Mutations in a nanobody designed against CbiX

The target is the cobalamin biosynthesis protein CbiX from Eubacteriales, possibly a single domain of it.

Target sequence: MKAILIIAHGSKVKETDLIMESYMNALKQRHPEVKFEKCYLQLMAPLLLDAVEKLYNEGVREIKAFPFFLFNGNHIKEDIPAELDSLKERFTDLKIEFLENIGFDEKLVDVICERVGL

Starting nanobody, numbered sequentially rather than by an antibody scheme: QVQLQESGGGLVQPGGSLRLSCAASGLTFDLYIMSWYRQAPGKERELVATTFTDGSNTQYADSVKGRFTISRDNAKNTVSLQMNSLKPEDTAVYYCNLLALVGGRVVEYWGQGTQVTVSS

The predicted pose of the binder on its target:
Amino acid sequence: MKAILIIAHGSKVKETDLIMESYMNALKQRHPEVKFEKCYLQLMAPLLLDAVEKLYNEGVREIKAFPFFLFNGNHIKEDIPAELDSLKERFTDLKIEFLENIGFDEKLVDVICERVGL
Amino acid sequence: QVQLQESGGGLVQPGGSLRLSCAASGLTFDLYIMSWYRQAPGKERELVATTFTDGSNTQYADSVKGRFTISRDNAKNTVSLQMNSLKPEDTAVYYCNLLALVGGRVVEYWGQGTQVTVSS
């Protein structure tokens, strides 16, 4: 069984989860046969460890982990890879592919132009 | 027009229980977060409890953990707050709050409030 795990930073601001659920619902509507799960690195549930445990207990053995981050900082370079490595050691039959963050994308330039009235 | 209507407030003795309810009407969106806030005289409004979009995630102020339980019924667009082991310090006006995304922006709605008084 395969799943896509969307990893966000997390925030004390409650609206963060409302925004993330909006993205999750849009993804599920476009691809209803795909198992999508969200998680946060900190401050909000579910945390990364808890989300992976839940997916594993549901029978998932292949995860594509997508970091919902614009920039490649310490979380992308160090923190998430270390947690994912620890999870692979704990669940030895689990395959986790860590995908690239958002970075630069022409679609985001379009979003910026629209928001600023160009 | 979105409207929030609280009910269930009243006077209760210390150690007693009350159940607050909030009915939301006029909703044009499916995703929203509901919370209870309270405001005692001369104090700022404070967050009491939150139930996130599907009710599977909840958060509580430390002062009410283990005594209060928030729940929601999405079919009826209602949120409830079960308040047990009430203390005089719980005396306040309790407000229902709803957060939603409308056109990509966060919009906040408030009820009129319901009085809870805990007194001998």
């Amino acid at each position: 069984m395969k799943a896509i795990l969307i990893i966000a930073h997390g925030s004390k601001v409650k609206e963060t989860d409302l925004i993330m659920e909006s993205y999750m619902n849009a993804l599920k509507q476009r691809h209803p046969e795909v198992k999508f799960e969200k998680c946060y690195l900190q401050l909000m549930a579910p945390l990364l460890l808890d989300a992976v445990e839940k997916l594993y207990n549901e029978g998932v053995r292949e995860i594509k982990a997508f970091p919902f981050f614009l920039f490649n900082g310490n979380h992308i370079k160090e923190d998430i890879p270390a947690e994912l490595d620890s999870l692979k050691e704990r669940f030895t039959d689990l395959k986790i592919e860590f995908l690239e963050n958002i970075g630069f994308d022409e679609k985001l330039v379009d979003v910026i132009c629209e928001r600023v009235g160009l | 027009q979105v409207q929030l209507q609280e009910s269930g407030g009243g006077l209760v003795q210390p150690g007693g229980s009350l159940r607050l309810s909030c009915a939301a009407s006029g909703l044009t969106f499916d995703l929203y977060i509901m919370s209870w806030y309270r405001q005692a005289p001369g104090k700022e409004r404070e967050l009491v409890a939150t139930t996130f979009t599907d009710g599977s995630n909840t958060q509580y102020a430390d002062s009410v953990k283990g005594r209060f339980t928030i729940s929601r019924d999405n079919a009826k667009n209602t949120v409830s707050l079960q308040m047990n082991s009430l203390k005089p310090e719980d005396t306040a006006v309790y407000y229902c709050n709803l957060l939603a995304l409308v056109g990509g922006r966060v919009v906040e709605y408030w009820g009129q409030g319901t009085q809870v008084t805990v007194s001998s």

All structures and binding effects described here are computed predictions, not measurements.

Trial 1 introduces F52W and N57D in CDR2 and L101I in CDR3, and predicted affinity is far lower than that of the parent, the best design so far. In the parent, Phe52 lies against target Lys14 and Asp17, Asn57 grazes target Ala45, and Leu101 covers target Leu18 and Ile19. The variant cannot be placed reliably, so the cause is unresolved.

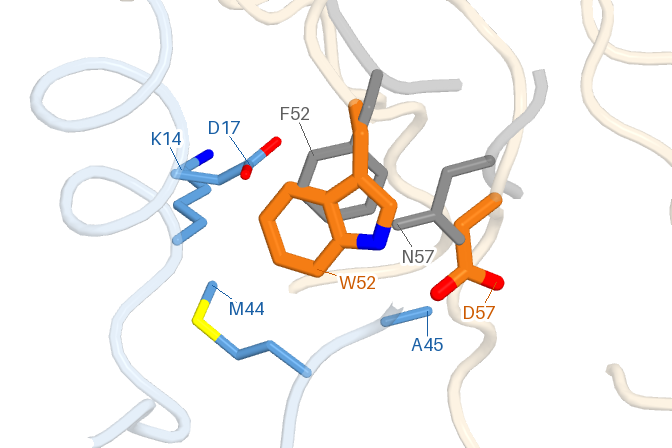
F52W and N57D near target Lys14, Asp17 and Ala45, with old side chains gray, new ones orange and target residues blue. Throughout, dashed lines are the polar contacts of just the one model drawn; some don't hold up in repeat predictions, and the text doesn't count them.

Trial 2 combines T53V in CDR2 with G104Y and E108W in CDR3, and the predicted effect is positive. Val53 keeps the contact with target Glu21. Positions 104 and 108 previously had no stable partner; now Tyr104 reaches target Arg115, while Trp108 lies against target Lys14 and Glu15 and hydrogen-bonds to the latter. Added aromatic surface and removal of an acid near Glu15 may both help. This variant becomes the parent.

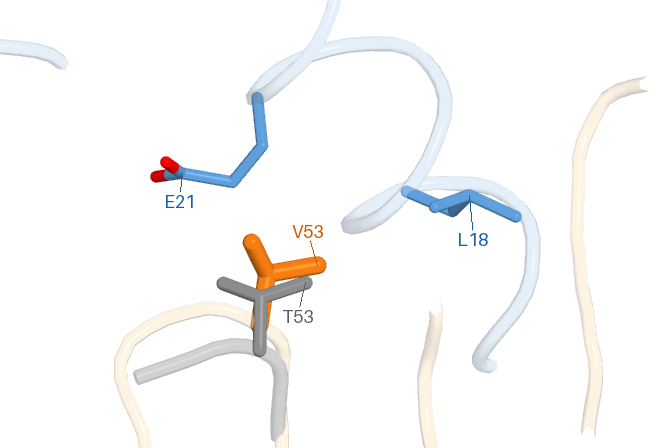
T53V with target Leu18 and Glu21.

In trial 3, L31M in CDR1, F52L and A100V in CDR3 are together predicted to be neutral. Met31 adds target Glu21 to the leucine's contacts with Ser22 and Asn25, Leu52 keeps the phenylalanine's partners, and position 100 still only brushes target Leu18. Small gains and losses elsewhere seem to cancel, and the parent stays.

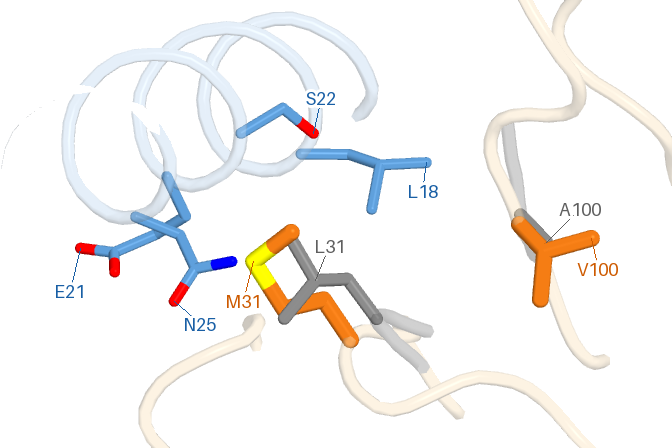
L31M and A100V with target Leu18, Glu21, Ser22 and Asn25.

Trial 4 makes Y104W and V106H in CDR3, a pair computed to be unfavorable. Trp104 still meets target Arg115, and His106 adds target Ile19 to the valine's contact with Glu15, but the binder's Trp108 loses target Lys14. The bulkier side chains may disturb the loop's fit. Neither is kept.

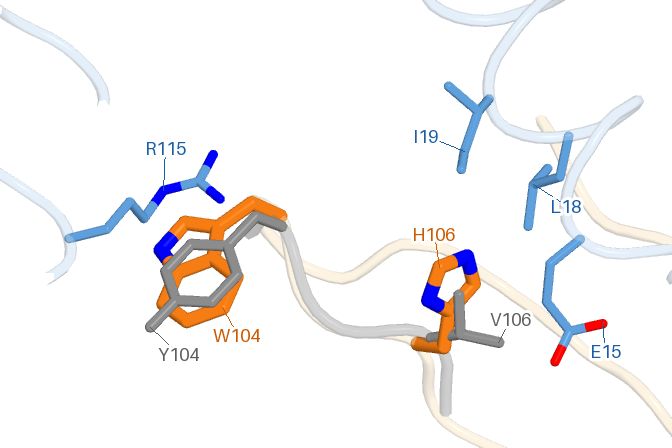
V106H and Y104W with target Glu15, Ile19 and Arg115.

With L101Q and Y104Q in trial 5, predicted affinity falls sharply, and the parent stands. No dependable complex emerges. A polar amide is plausibly a poor substitute for leucine against target Leu18 and Ile19, but the tyrosine facing target Arg115 is removed at the same time.

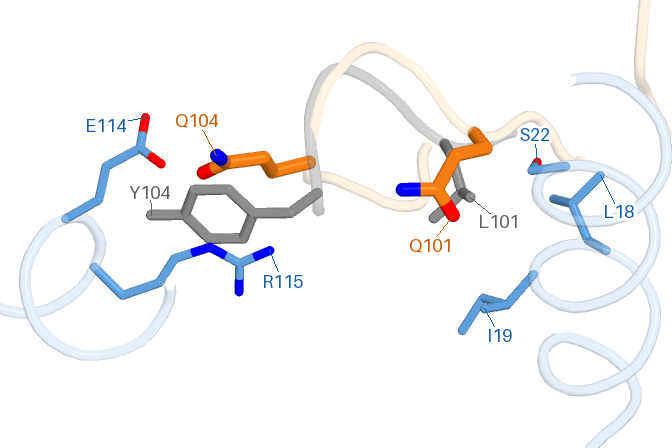
L101Q and Y104Q near target Leu18, Ile19 and Arg115.

Trial 6 pairs F52L with L99S in CDR3 and is predicted to be beneficial. Leu52 adds a contact with target Met44. Where Leu99 only rested against target Lys14 and Glu15, Ser99 hydrogen-bonds to both, and a small hydroxyl plausibly suits these charged neighbors better. The binder's Ser35 and Tyr37 trade their hydrogen bonds to Lys14 for packing contacts. Both mutations are carried forward.

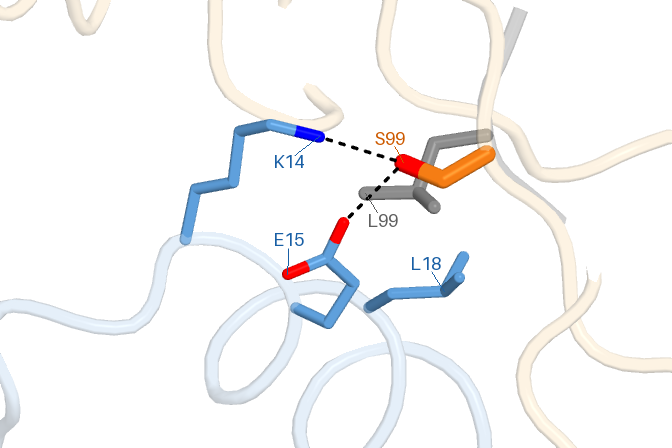
L99S with target Lys14 and Glu15.

Trial 7 applies S99L, Y104T and W108E, and the predicted effect is strongly negative. Leu99 cannot form the serine's hydrogen bonds, and Glu108 loses the tryptophan's hold on target Glu15, although Thr104 still touches target Arg115. Losing both hydrogen bonds to Glu15 may explain much of the decline. The parent is retained.

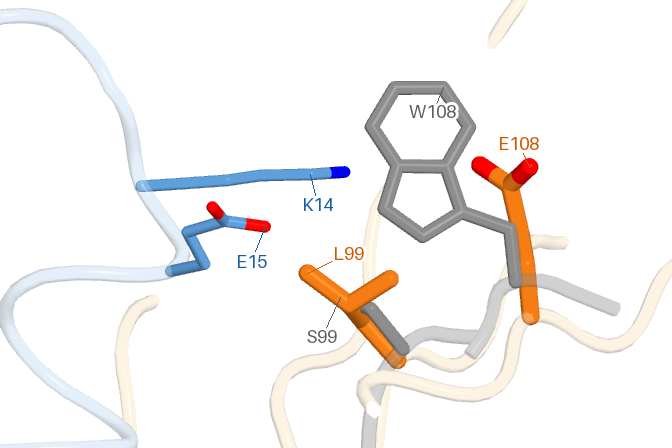
S99L and W108E with target Lys14 and Glu15.

L31F, L52R and L101P, in trial 8, are computed to be highly unfavorable and are discarded. They replace leucines that touch target Glu21 and Ser22; Lys14, Asp17 and Met44; and Leu18 and Ile19, respectively. The variant's placement is too uncertain to interpret, though arginine could repel Lys14 and proline could distort CDR3.

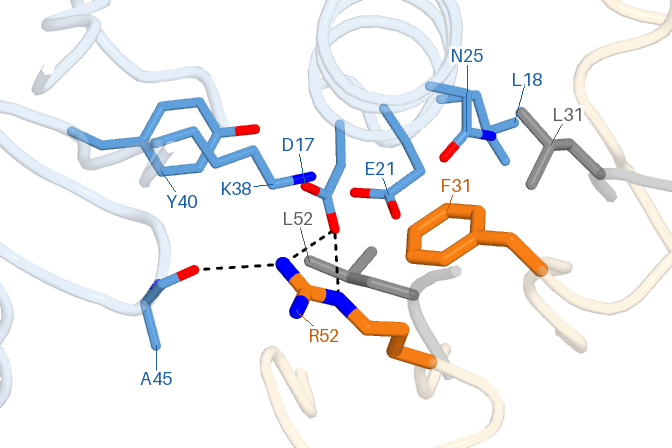
L31F and L52R near target Asp17, Leu18, Glu21 and Asn25.

Trial 9 tests I33L in CDR1 with V107E in CDR3, and predicted affinity is much lower. Leu33 keeps target Lys14 and Leu18 and adds Glu15, while position 107 has no lasting contact before or after. However, the nanobody shifts, and its Leu52 and Val53 lose target Asp17, with Leu52 also leaving Lys14. The contacts do not reveal which mutation drives the shift, and neither is kept.

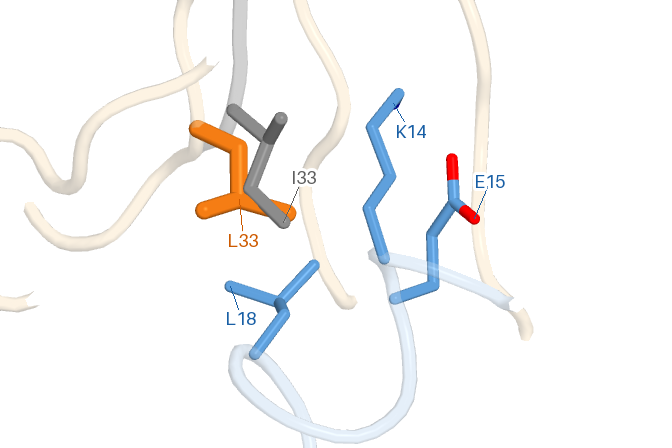
I33L with target Lys14, Glu15 and Leu18.

Trial 10 combines L52F with N97Q and A100V in CDR3, and the set is computed to be favorable. Phe52 keeps target Lys14 and Asp17 but gives up Met44, Gln97 preserves the asparagine's hydrogen bond to Lys14, and Val100 remains marginal to target Leu18. The binder's framework Leu47 now meets Lys14 as Ser35 withdraws. These modest changes do not clearly explain the gain. The variant is the new parent.

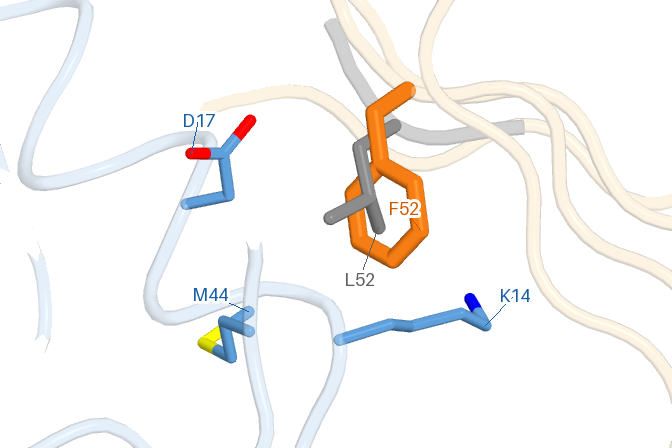
L52F with target Lys14, Asp17 and Met44.

In trial 11, Y32F in CDR1 and F52L leave predicted affinity essentially unchanged, so the parent stays. Either ring at position 32 only skims target Leu18, and Leu52 keeps target Lys14 and Asp17. As in trial 3, leucine and phenylalanine appear roughly interchangeable at position 52.

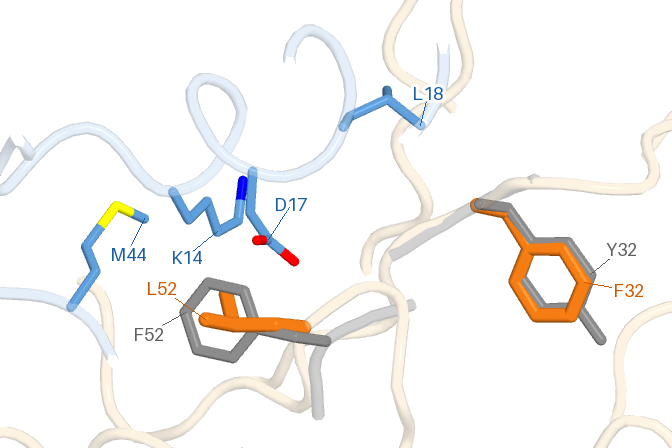
F52L and Y32F with target Lys14, Asp17 and Leu18.

Trial 12 enlarges three side chains through L31F, Y32W and V53L, which is predicted to be deleterious. Phe31 keeps the leucine's contacts and Trp32 stays peripheral, but Leu53 retains only target Glu21, whereas valine also touched Leu18. The binder's Ser99 loses its hydrogen bond to target Lys14. Extra bulk may unsettle the fit along this helix, and the variant is dropped.

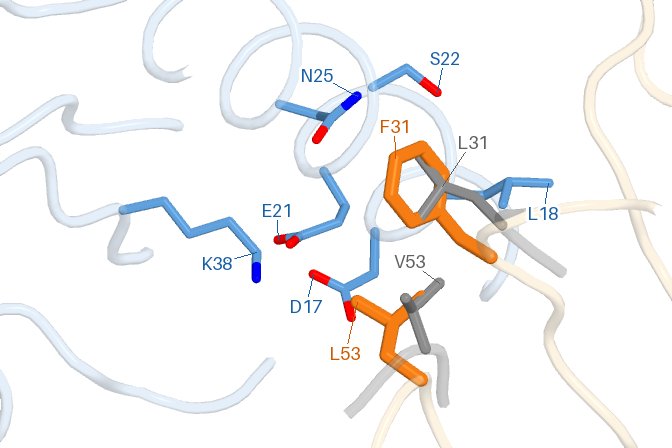
L31F and V53L with target Leu18, Glu21, Ser22 and Asn25.

For T50V in CDR2, F52I and L101S, in trial 13, the predicted effect is markedly negative. Val50 still touches target Lys14, but Ile52 leaves it for Glu21 while keeping Asp17. Ser101 loses target Ile19 and scarcely reaches Leu18, and the binder's Val53 loses its contacts too. Uncovering the nonpolar patch is a likely cost, though not an isolated one. The parent is unchanged.

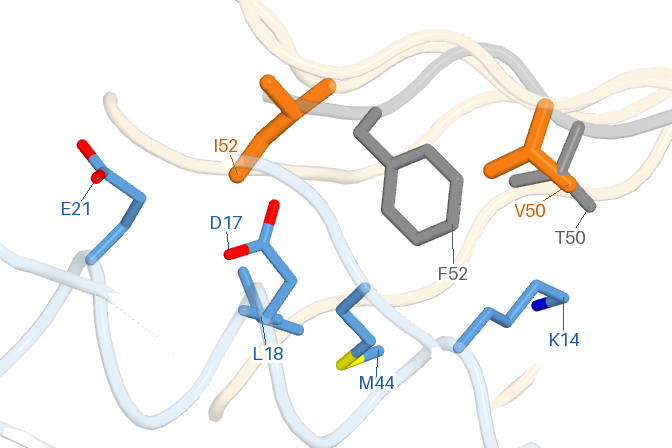
F52I and T50V with target Lys14, Asp17 and Glu21.

Trial 14 introduces L31I, T50D and Y104W, and predicted affinity drops far below that of the parent, which is kept. Ile31 exchanges target Ser22 for Leu18, and Trp104 stays against target Arg115. Asp50 touches target Lys14 without forming a salt bridge, while the binder's Tyr37 and Leu47 lose their packing there. The carboxylate may be enclosed without adequate compensation.

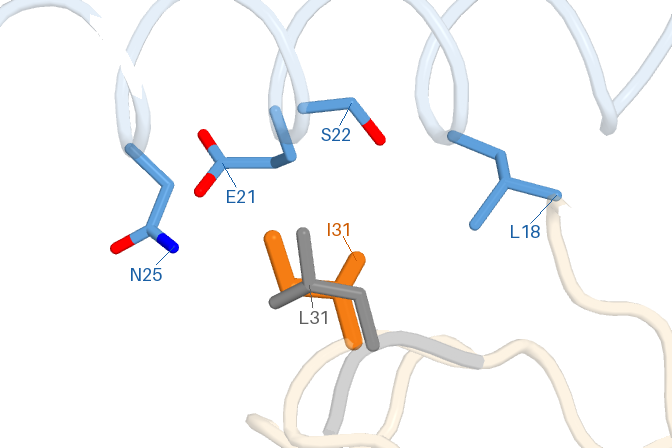
L31I with target Leu18, Glu21, Ser22 and Asn25.

Trial 15 joins I33Y with W108E and is predicted to be strongly deleterious. Tyr33 keeps target Lys14 and Leu18 and gains a hydrogen bond to Asp17. Glu108, however, replaces the tryptophan's hydrogen bond and packing with a negative charge close to target Glu15, which probably repels it. Both mutations are set aside.

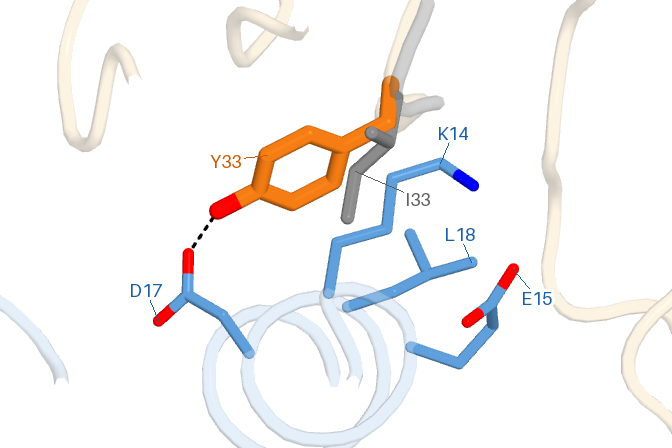
I33Y with target Lys14, Asp17 and Leu18.

In trial 16, S35D in CDR1, F52Y and N57I are computed to be very unfavorable, and the parent stands. Asp35 forms a salt bridge with target Lys14, which serine only grazed. Tyr52 leaves Lys14 and hydrogen-bonds to the backbone of target Ala45, a bond that position 57 loses as isoleucine. The binder's Gln59 and Ser99 also lose hydrogen bonds, to the target's Leu43 backbone and Glu15. The new salt bridge apparently cannot offset this rearrangement.

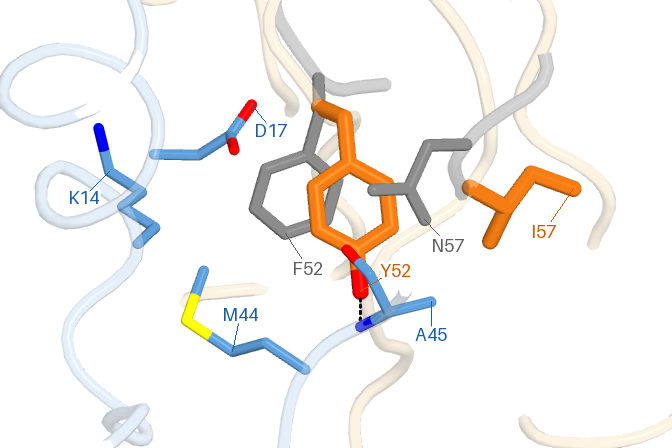
F52Y and N57I with target Lys14, Asp17, Met44 and Ala45.

The best design is that of trial 10, carrying T53V, N97Q, L99S, A100V, G104Y and E108W. Its interface is confidently modelled, and its predicted affinity is far higher than that of the starting nanobody.

Final sequence: QVQLQESGGGLVQPGGSLRLSCAASGLTFDLYIMSWYRQAPGKERELVATTFVDGSNTQYADSVKGRFTISRDNAKNTVSLQMNSLKPEDTAVYYCQLSVLVGYRVVWYWGQGTQVTVSS

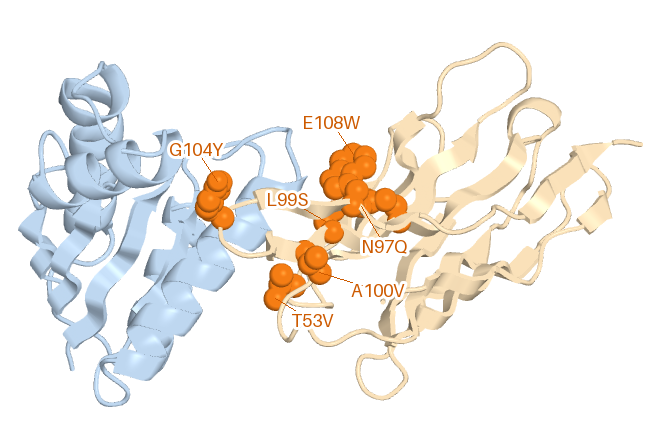
The final complex, with the target pale blue, the binder pale orange and side chains that differ from the start as orange spheres.

The predictions favor a binder that surrounds target Lys14 with uncharged side chains: Ile33, Tyr37, Leu47, Thr50 and phenylalanine or leucine at position 52 for packing, and Gln97 and Ser99 for hydrogen bonds. Target Glu15 is best served by hydrogen bonds from Ser99 and Trp108, with Val106 alongside. Along the target helix, the favored side chains are aliphatic: Leu101 over Leu18 and Ile19, Val53 against Leu18 and Glu21, and leucine or methionine at position 31 against Glu21, Ser22 and Asn25. At the edges, the binder's Tyr104 meets target Arg115, and its Asn57 and Gln59 bond to the target backbone at Ala45 and Leu43.

The predictions disfavor variants that replace the binder's Leu101, put glutamate at position 108, place aspartate at position 35 or 50, or add bulk at positions 31, 32 and 53 together or 104 and 106 together. Because every trial changes several residues, these preferences are inferred from combinations rather than established one position at a time.